The target is a thioesterase domain-containing protein from Pezizomycotina.

Target sequence: MRRNSPIYEFLLSDILLVSASKGVVTARLPVKLCHLNSKGTLHGTVSACLTDWAGGLAIATHGREKTGVSTDIHTTFLSTAKEGDVLEIEGRTDKVGGTLAFTSVEIRKVGEDGASGVVAMGSHTKYVKQ

Starting nanobody binder, numbered sequentially along its chain: QVQLQESGGGLVQAGGSLRLSCTTSGLTSGIEDMSWFRQAPGEEREFVGAIPLRTGYTDYADSVKGRFTISRDNAKNTFYLQMNSLKTEDTAVYYCAAVVTDDDGRLAPALYWGQGTQVTVSS

The predicted pose of the binder on its target:
Amino acid sequence: MRRNSPIYEFLLSDILLVSASKGVVTARLPVKLCHLNSKGTLHGTVSACLTDWAGGLAIATHGREKTGVSTDIHTTFLSTAKEGDVLEIEGRTDKVGGTLAFTSVEIRKVGEDGASGVVAMGSHTKYVKQ
Amino acid sequence: QVQLQESGGGLVQAGGSLRLSCTTSGLTSGIEDMSWFRQAPGEEREFVGAIPLRTGYTDYADSVKGRFTISRDNAKNTFYLQMNSLKTEDTAVYYCAAVVTDDDGRLAPALYWGQGTQVTVSS
């Protein structure tokens, strides 16, 4: 069986789901060469893709088979990451209604000294009515 | 519709081995990620290990590294958790979870869970 999402396959093939409860998911993604811009730092489109992905997955924790289609995705870029860093992505549902679901995403860099910086924050709204 | 079925749980003595299976069916798109989780009574569900679609890199919780191995058999649509050198602390209900790309026009992944299989490690 093959994935039907070439963008997720290209950018997120190494993503690992490391926690899931109702309304909250946490994943980790090692930053590799394919995630970098020409300056060697995390490309903003990777953070946007993670906002898309994690918001949808957070909705899925409510037991829905389908997570709908996006109406809005917003990503605020706060700091950078480099090859070899590990990103930790938290997706949360803020509200899941019959028509719209609202999610928040936080992307952090896991640091060696126990400190982590917020790389990006985002929101993702989906139309979930069938 | 996607379904996950765990099997292989049971009672085993400490130091023993057990292999859990997670069989998938009803897939209309590819599995993006398979994860094993466990939950002991009174505790939160915790990550055990995962295998991403692009095989070759697996990751495990520190508490099970070197003892547990995830593998898959794509011909049988089955994922395995080989558990060796079992400890009483490994007693839990074990769940598989699949992140699946939906091919009906949705942009975000879907998440499916199995019903869980009990593993009991006696001293």

Every structure and outcome here comes from computational prediction, with nothing measured at the bench.

## Candidate 1: Tyr57 to Ile

Mutating Tyr57 to Ile in the binder's CDR2 loop gives a candidate that scores below the starting design. The tyrosine rests against target Leu16, whereas the mutant cannot be placed reliably on the target. A broad ring may suit this spot better than a branched chain, but there are no dependable new contacts to compare. The starting design remains the parent sequence, the best so far and the basis for the next mutation.

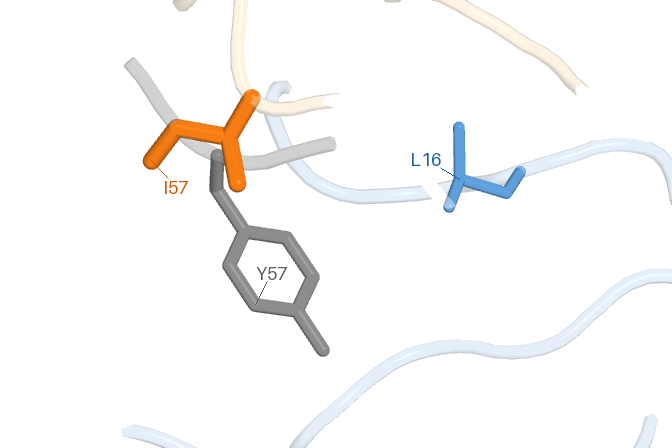
Tyr57 to Ile beside target Leu16, with the old side chain gray, the new one orange and the target blue. In every panel, a dashed line is a polar contact in that particular model; the description keeps to bonds found in a majority of the models.

## Candidate 2: Asp102 to Tyr

Asp102 to Tyr, in CDR3, scores above the parent sequence and is kept. The aspartate only grazes target Glu65 and Lys66, and the tyrosine only grazes target Asn4. Next door, however, binder Thr101 gains contact with target Tyr8, so the benefit may lie in how the loop settles.

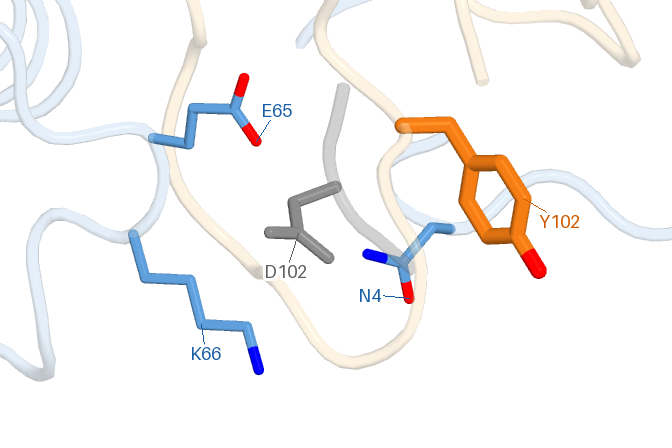
Asp102 to Tyr, with target Asn4, Glu65 and Lys66.

## Candidate 3: Asp104 to Thr and Leu111 to Phe

With two CDR3 mutations, Asp104 to Thr and Leu111 to Phe, the candidate scores far below the parent sequence, and both are dropped. Beforehand, Asp104 brushes target Lys66, while Leu111 lightly meets target Leu17, Ala20, Leu57, Ala60 and Thr61. The mutant's predicted placement is too uncertain to interpret, and this pairing cannot assign blame to either change.

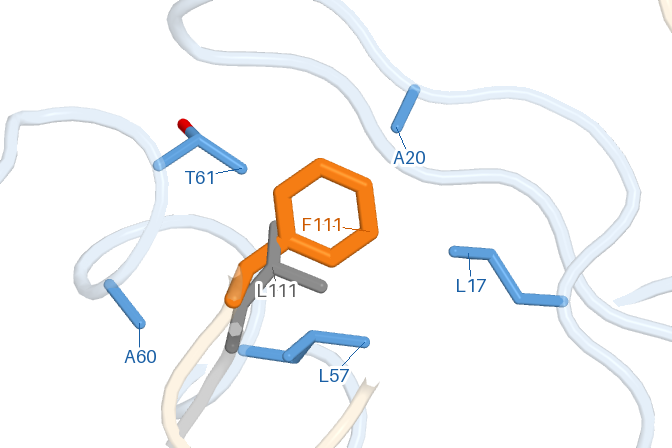
Leu111 to Phe among target Leu17, Ala20, Leu57, Ala60 and Thr61.

## Candidate 4: Arg106 to Tyr and Ala110 to His

Arg106 to Tyr and Ala110 to His, both in CDR3, together score above the parent sequence and are carried forward. Arg106 lies against target Glu65 and Lys66, hydrogen bonding to the Glu65 backbone and, through its own backbone, to target Asn4. Tyr106 instead meets the hydrophobic target Val69.

Meanwhile, His110 hydrogen bonds to the Glu65 backbone, where the small alanine hardly reaches that residue. Binder Asp104 also settles against target Lys66. The pair plausibly adds nonpolar packing while preserving a polar link, though neither mutation can be credited alone.

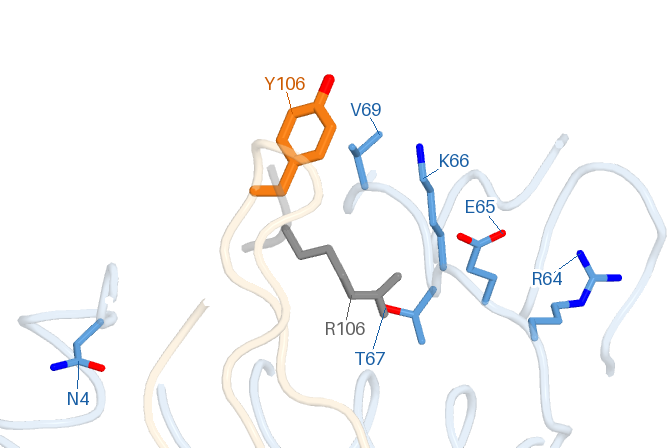
Arg106 to Tyr, with target residues including Asn4, Glu65, Lys66 and Val69.

## Candidate 5: Asp103 to Glu

Lengthening CDR3's Asp103 to Glu puts the candidate below the parent sequence, so aspartate stays. Both acids form a salt bridge with target Arg3. Elsewhere, binder Tyr106 gains target Gly68, but binder Asp33 and Asp104 lose their packing against target Leu16 and Lys66, respectively. Keeping the bridge with a longer side chain may shift the binder.

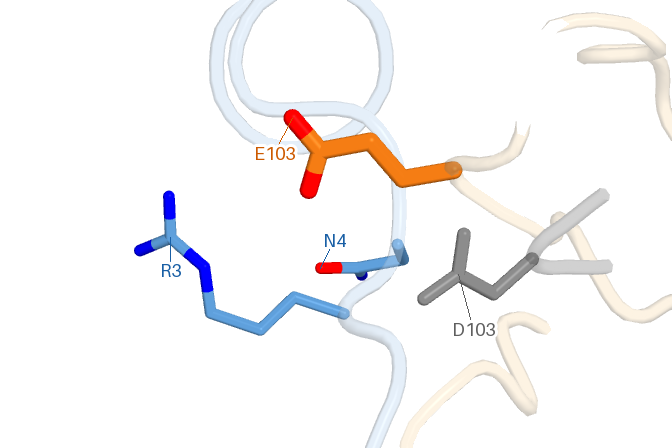
Asp103 to Glu near target Arg3 and Asn4, with the old binder overlaid on the new pose.

## Candidate 6: Asp59 to His

In CDR2, Asp59 to His scores below the parent sequence and is discarded. Asp59 forms a salt bridge with target Arg28, while histidine leans on target Leu16. Among other shifts, binder Asp33 and Ala50 lose contact with that leucine. A mostly neutral ring is probably a poor substitute for an acid facing arginine.

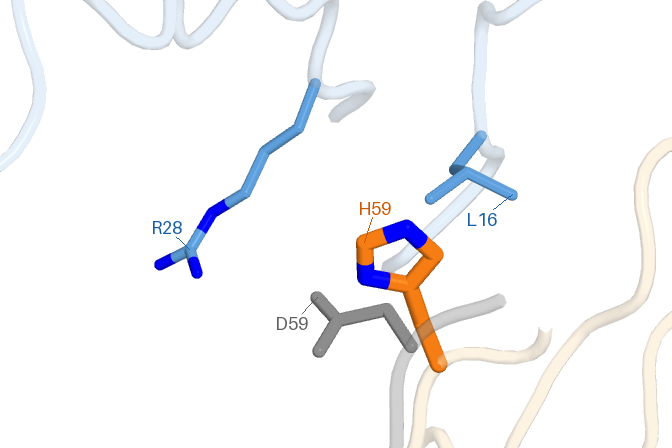
Asp59 to His, with target Leu16 and Arg28.

## Candidate 7: Pro109 to Val

The candidate carrying Pro109 to Val in CDR3 scores below the parent sequence, which stands. Either residue sits against target Tyr8, Trp53 and Leu57, a hydrophobic patch on the helices, so the local contacts do not explain the drop. Binder Asp104 does lose its contact with target Lys66, suggesting an effect elsewhere in the loop.

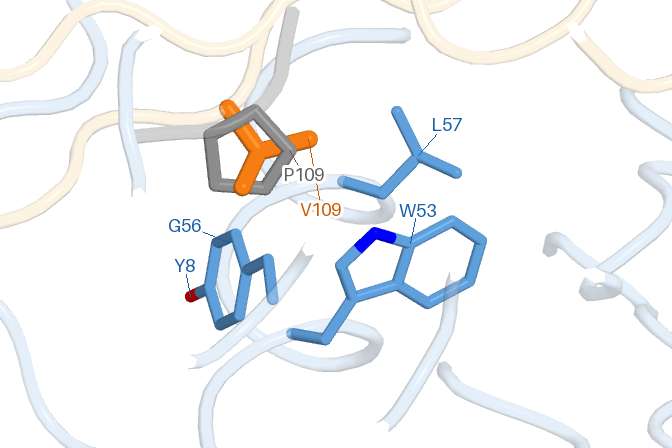
Pro109 to Val, with target Tyr8, Trp53, Gly56 and Leu57.

## Candidate 8: His110 to Tyr

Changing His110 to Tyr in CDR3 scores far below the parent sequence, and histidine is retained. The hydrogen bond to the target's Glu65 backbone gives way to packing against target Lys66, which binder Asp104 no longer contacts. New hydrogen bonds from the backbones of binder Ser29 and Leu107 do not compensate. The larger ring may fit poorly beside this target loop.

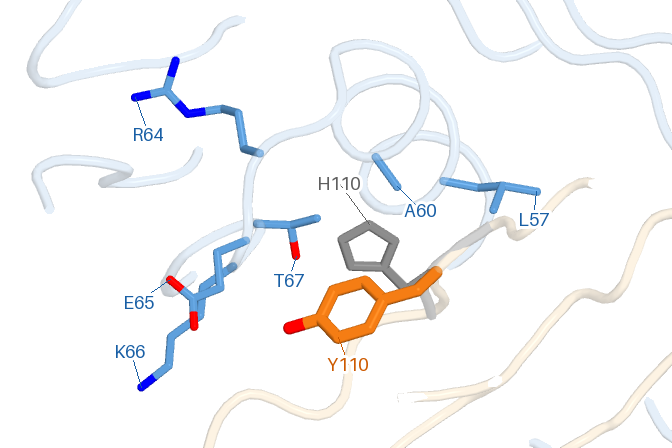
His110 to Tyr, with target Leu57, Ala60 and Arg64 through Thr67.

## Candidate 9: Pro52 to Arg

Pro52 to Arg, in CDR2, lands far below the parent sequence and is not kept. Proline touches target Asp14 and Leu16, but arginine retains only Leu16 and makes no salt bridge with Asp14. Binder Thr55, Val99 and Asp104 also lose contacts. A compact, rigid residue may be needed to seat the loop, and a nearby acid does not guarantee a partner for an added positive charge.

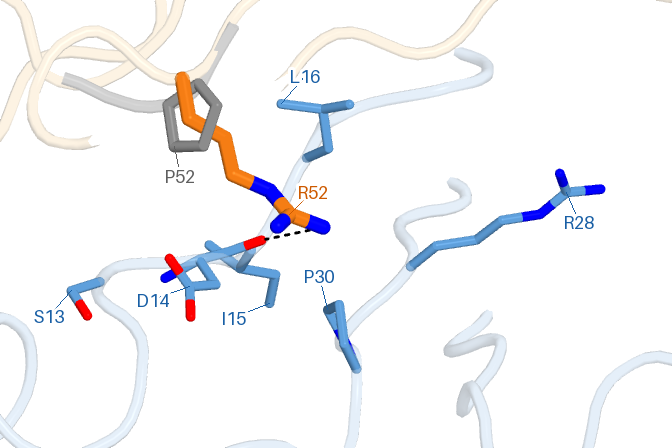
Pro52 to Arg, with target Ser13 through Leu16, Arg28 and Pro30.

## Candidate 10: Asp104 to Ser

With Asp104 to Ser in CDR3, the design scores below the parent sequence, which is unchanged. Aspartate lies against target Lys66, whereas serine finds no lasting partner, and binder Asp33 also slips off target Leu16. Removing a negative charge near the lysine may account for the cost.

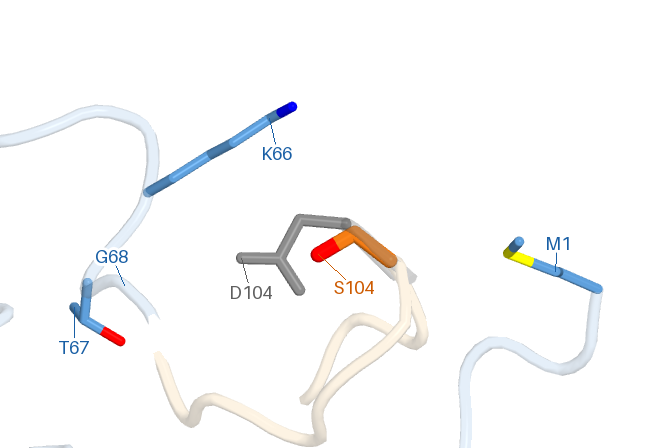
Asp104 to Ser, with target Met1, Lys66, Thr67 and Gly68.

## Candidate 11: Leu111 to Phe

On its own, CDR3's Leu111 to Phe scores far below the parent sequence and is rejected. Phenylalanine presses on target Leu17 and Ala20, which leucine only skims, but binder Arg54 loses its salt bridge with target Glu9. Extra bulk may tighten one spot while disturbing the wider fit. This mutation could also explain much of candidate 3's result, although that had a different parent sequence.

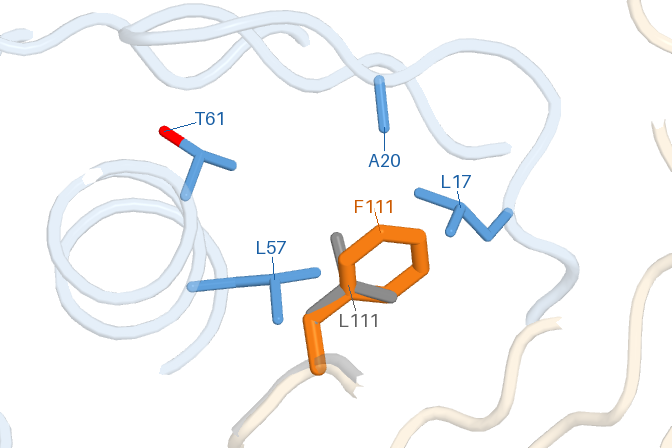
Leu111 to Phe, with target Leu17, Ala20, Leu57 and Thr61.

## Candidate 12: Ser29 to Glu

Ser29 to Glu, in CDR1, scores about level with the parent sequence and is not adopted. Serine sits at the fringe of target Arg2, Arg3 and Asn4. Glutamate rests against Arg3 without forming a salt bridge, and binder His110 gains target Thr67. Added contacts need not improve a prediction.

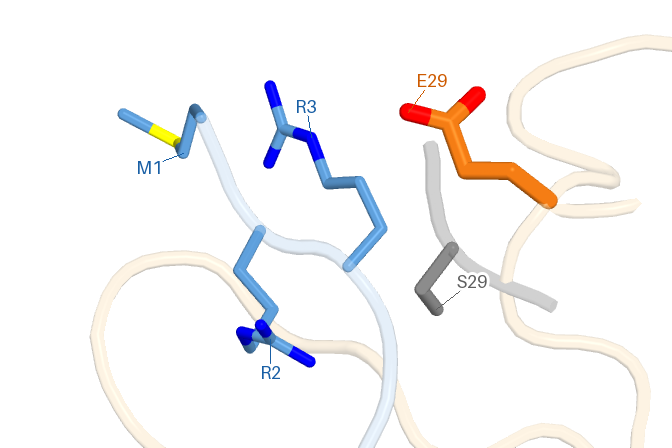
Ser29 to Glu, with target Met1, Arg2 and Arg3.

## Candidate 13: Glu32 to Gln

Mutating Glu32 to Gln in CDR1 lifts the candidate above the parent sequence, which it replaces. Glutamine keeps the hydrogen bond to target Trp53, adds one to the backbone of target Leu12 and packs against target Ile15. Its amide can donate a hydrogen bond as well as accept one, which likely suits this partly hydrophobic site better than a charged carboxylate. Binder Asp104 loses its packing with target Lys66, so that contact appears dispensable.

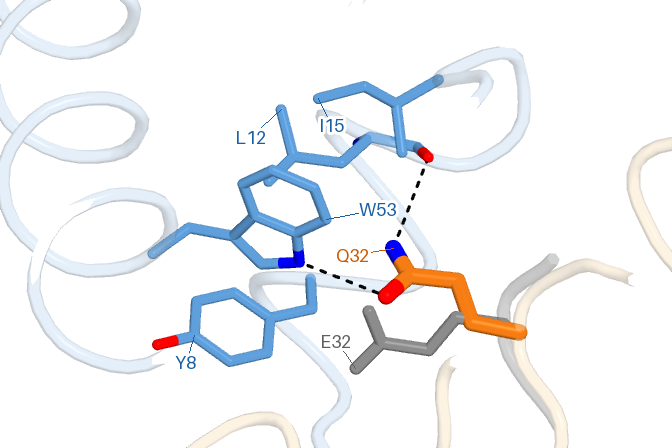
Glu32 to Gln, with target Tyr8, Leu12, Ile15 and Trp53.

## Candidate 14: Pro109 to Val

Repeated with binder Gln32 present, Pro109 to Val scores about the same as the parent sequence, so proline stays. Valine holds target Trp53 and Leu57 but loses Tyr8. The Asp104 contact it disrupts in candidate 7 is already absent, which may be why it now costs nothing. A mutation's effect can depend on its background.

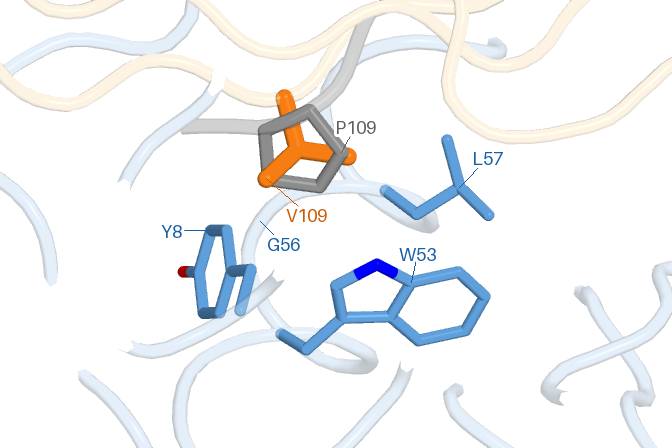
Pro109 to Val beside target Tyr8, Trp53, Gly56 and Leu57.

## Candidate 15: Asp33 to Ser

Asp33 to Ser, in CDR1, scores above the parent sequence and is kept. Aspartate contacts target Leu16 and hydrogen bonds to the target's Leu17 backbone, while serine makes only glancing contact there. Binder Tyr57 gains target Asp14 and binder Leu107 gains target Ser5. Removing a charge beside hydrophobic residues may outweigh the lost bond.

Binder His110 also loses its hydrogen bond to target Glu65, so that loss alone is unlikely to explain candidate 8.

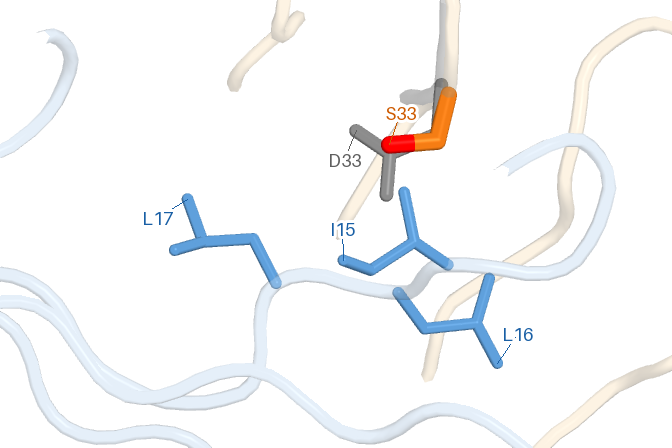
Asp33 to Ser, with target Ile15, Leu16 and Leu17.

## What the predictions favor

Candidate 15 is the best overall, scoring far above the start with a confidently predicted interface. It carries Glu32 to Gln, Asp33 to Ser, Asp102 to Tyr, Arg106 to Tyr and Ala110 to His.

Final sequence: QVQLQESGGGLVQAGGSLRLSCTTSGLTSGIQSMSWFRQAPGEEREFVGAIPLRTGYTDYADSVKGRFTISRDNAKNTFYLQMNSLKTEDTAVYYCAAVVTYDDGYLAPHLYWGQGTQVTVSS

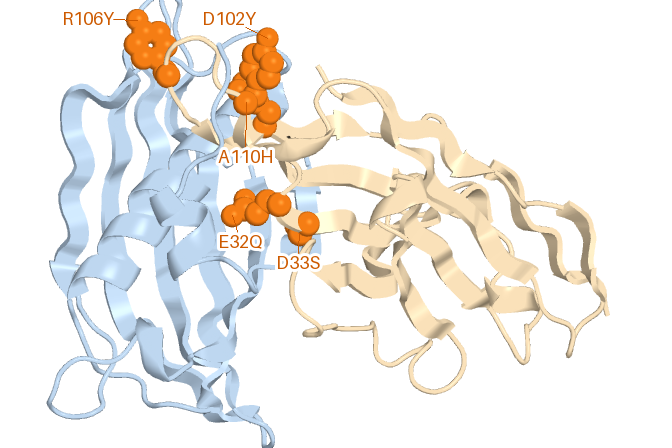
The final complex, with the target pale blue, the binder pale orange and side chains that differ from the start as orange spheres.

The modelled interface rests on two largely hydrophobic surfaces. The target strand from Leu16 to Ala20 is covered by binder Phe37, Phe47, Ala50, Pro52, Tyr57, Leu111 and Trp113, with Ser35 hydrogen bonding to its backbone. The target's helical patch of Tyr8, Trp53 and Leu57 meets binder Val99, Thr101 and Pro109. Around these surfaces, binder Arg54, Asp59 and Asp103 form salt bridges with target Glu9, Arg28 and Arg3, respectively.

On the binder, the predictions favor a neutral amide at 32, a small uncharged residue at 33, tyrosines at 57 and 102, and Tyr106 with His110 as a pair. They favor keeping aspartate at 59, 103 and 104, and proline at 109, where valine at best draws level. Above all, they argue against the bulkier replacements tried at three positions: arginine at 52, tyrosine at 110 and phenylalanine at 111.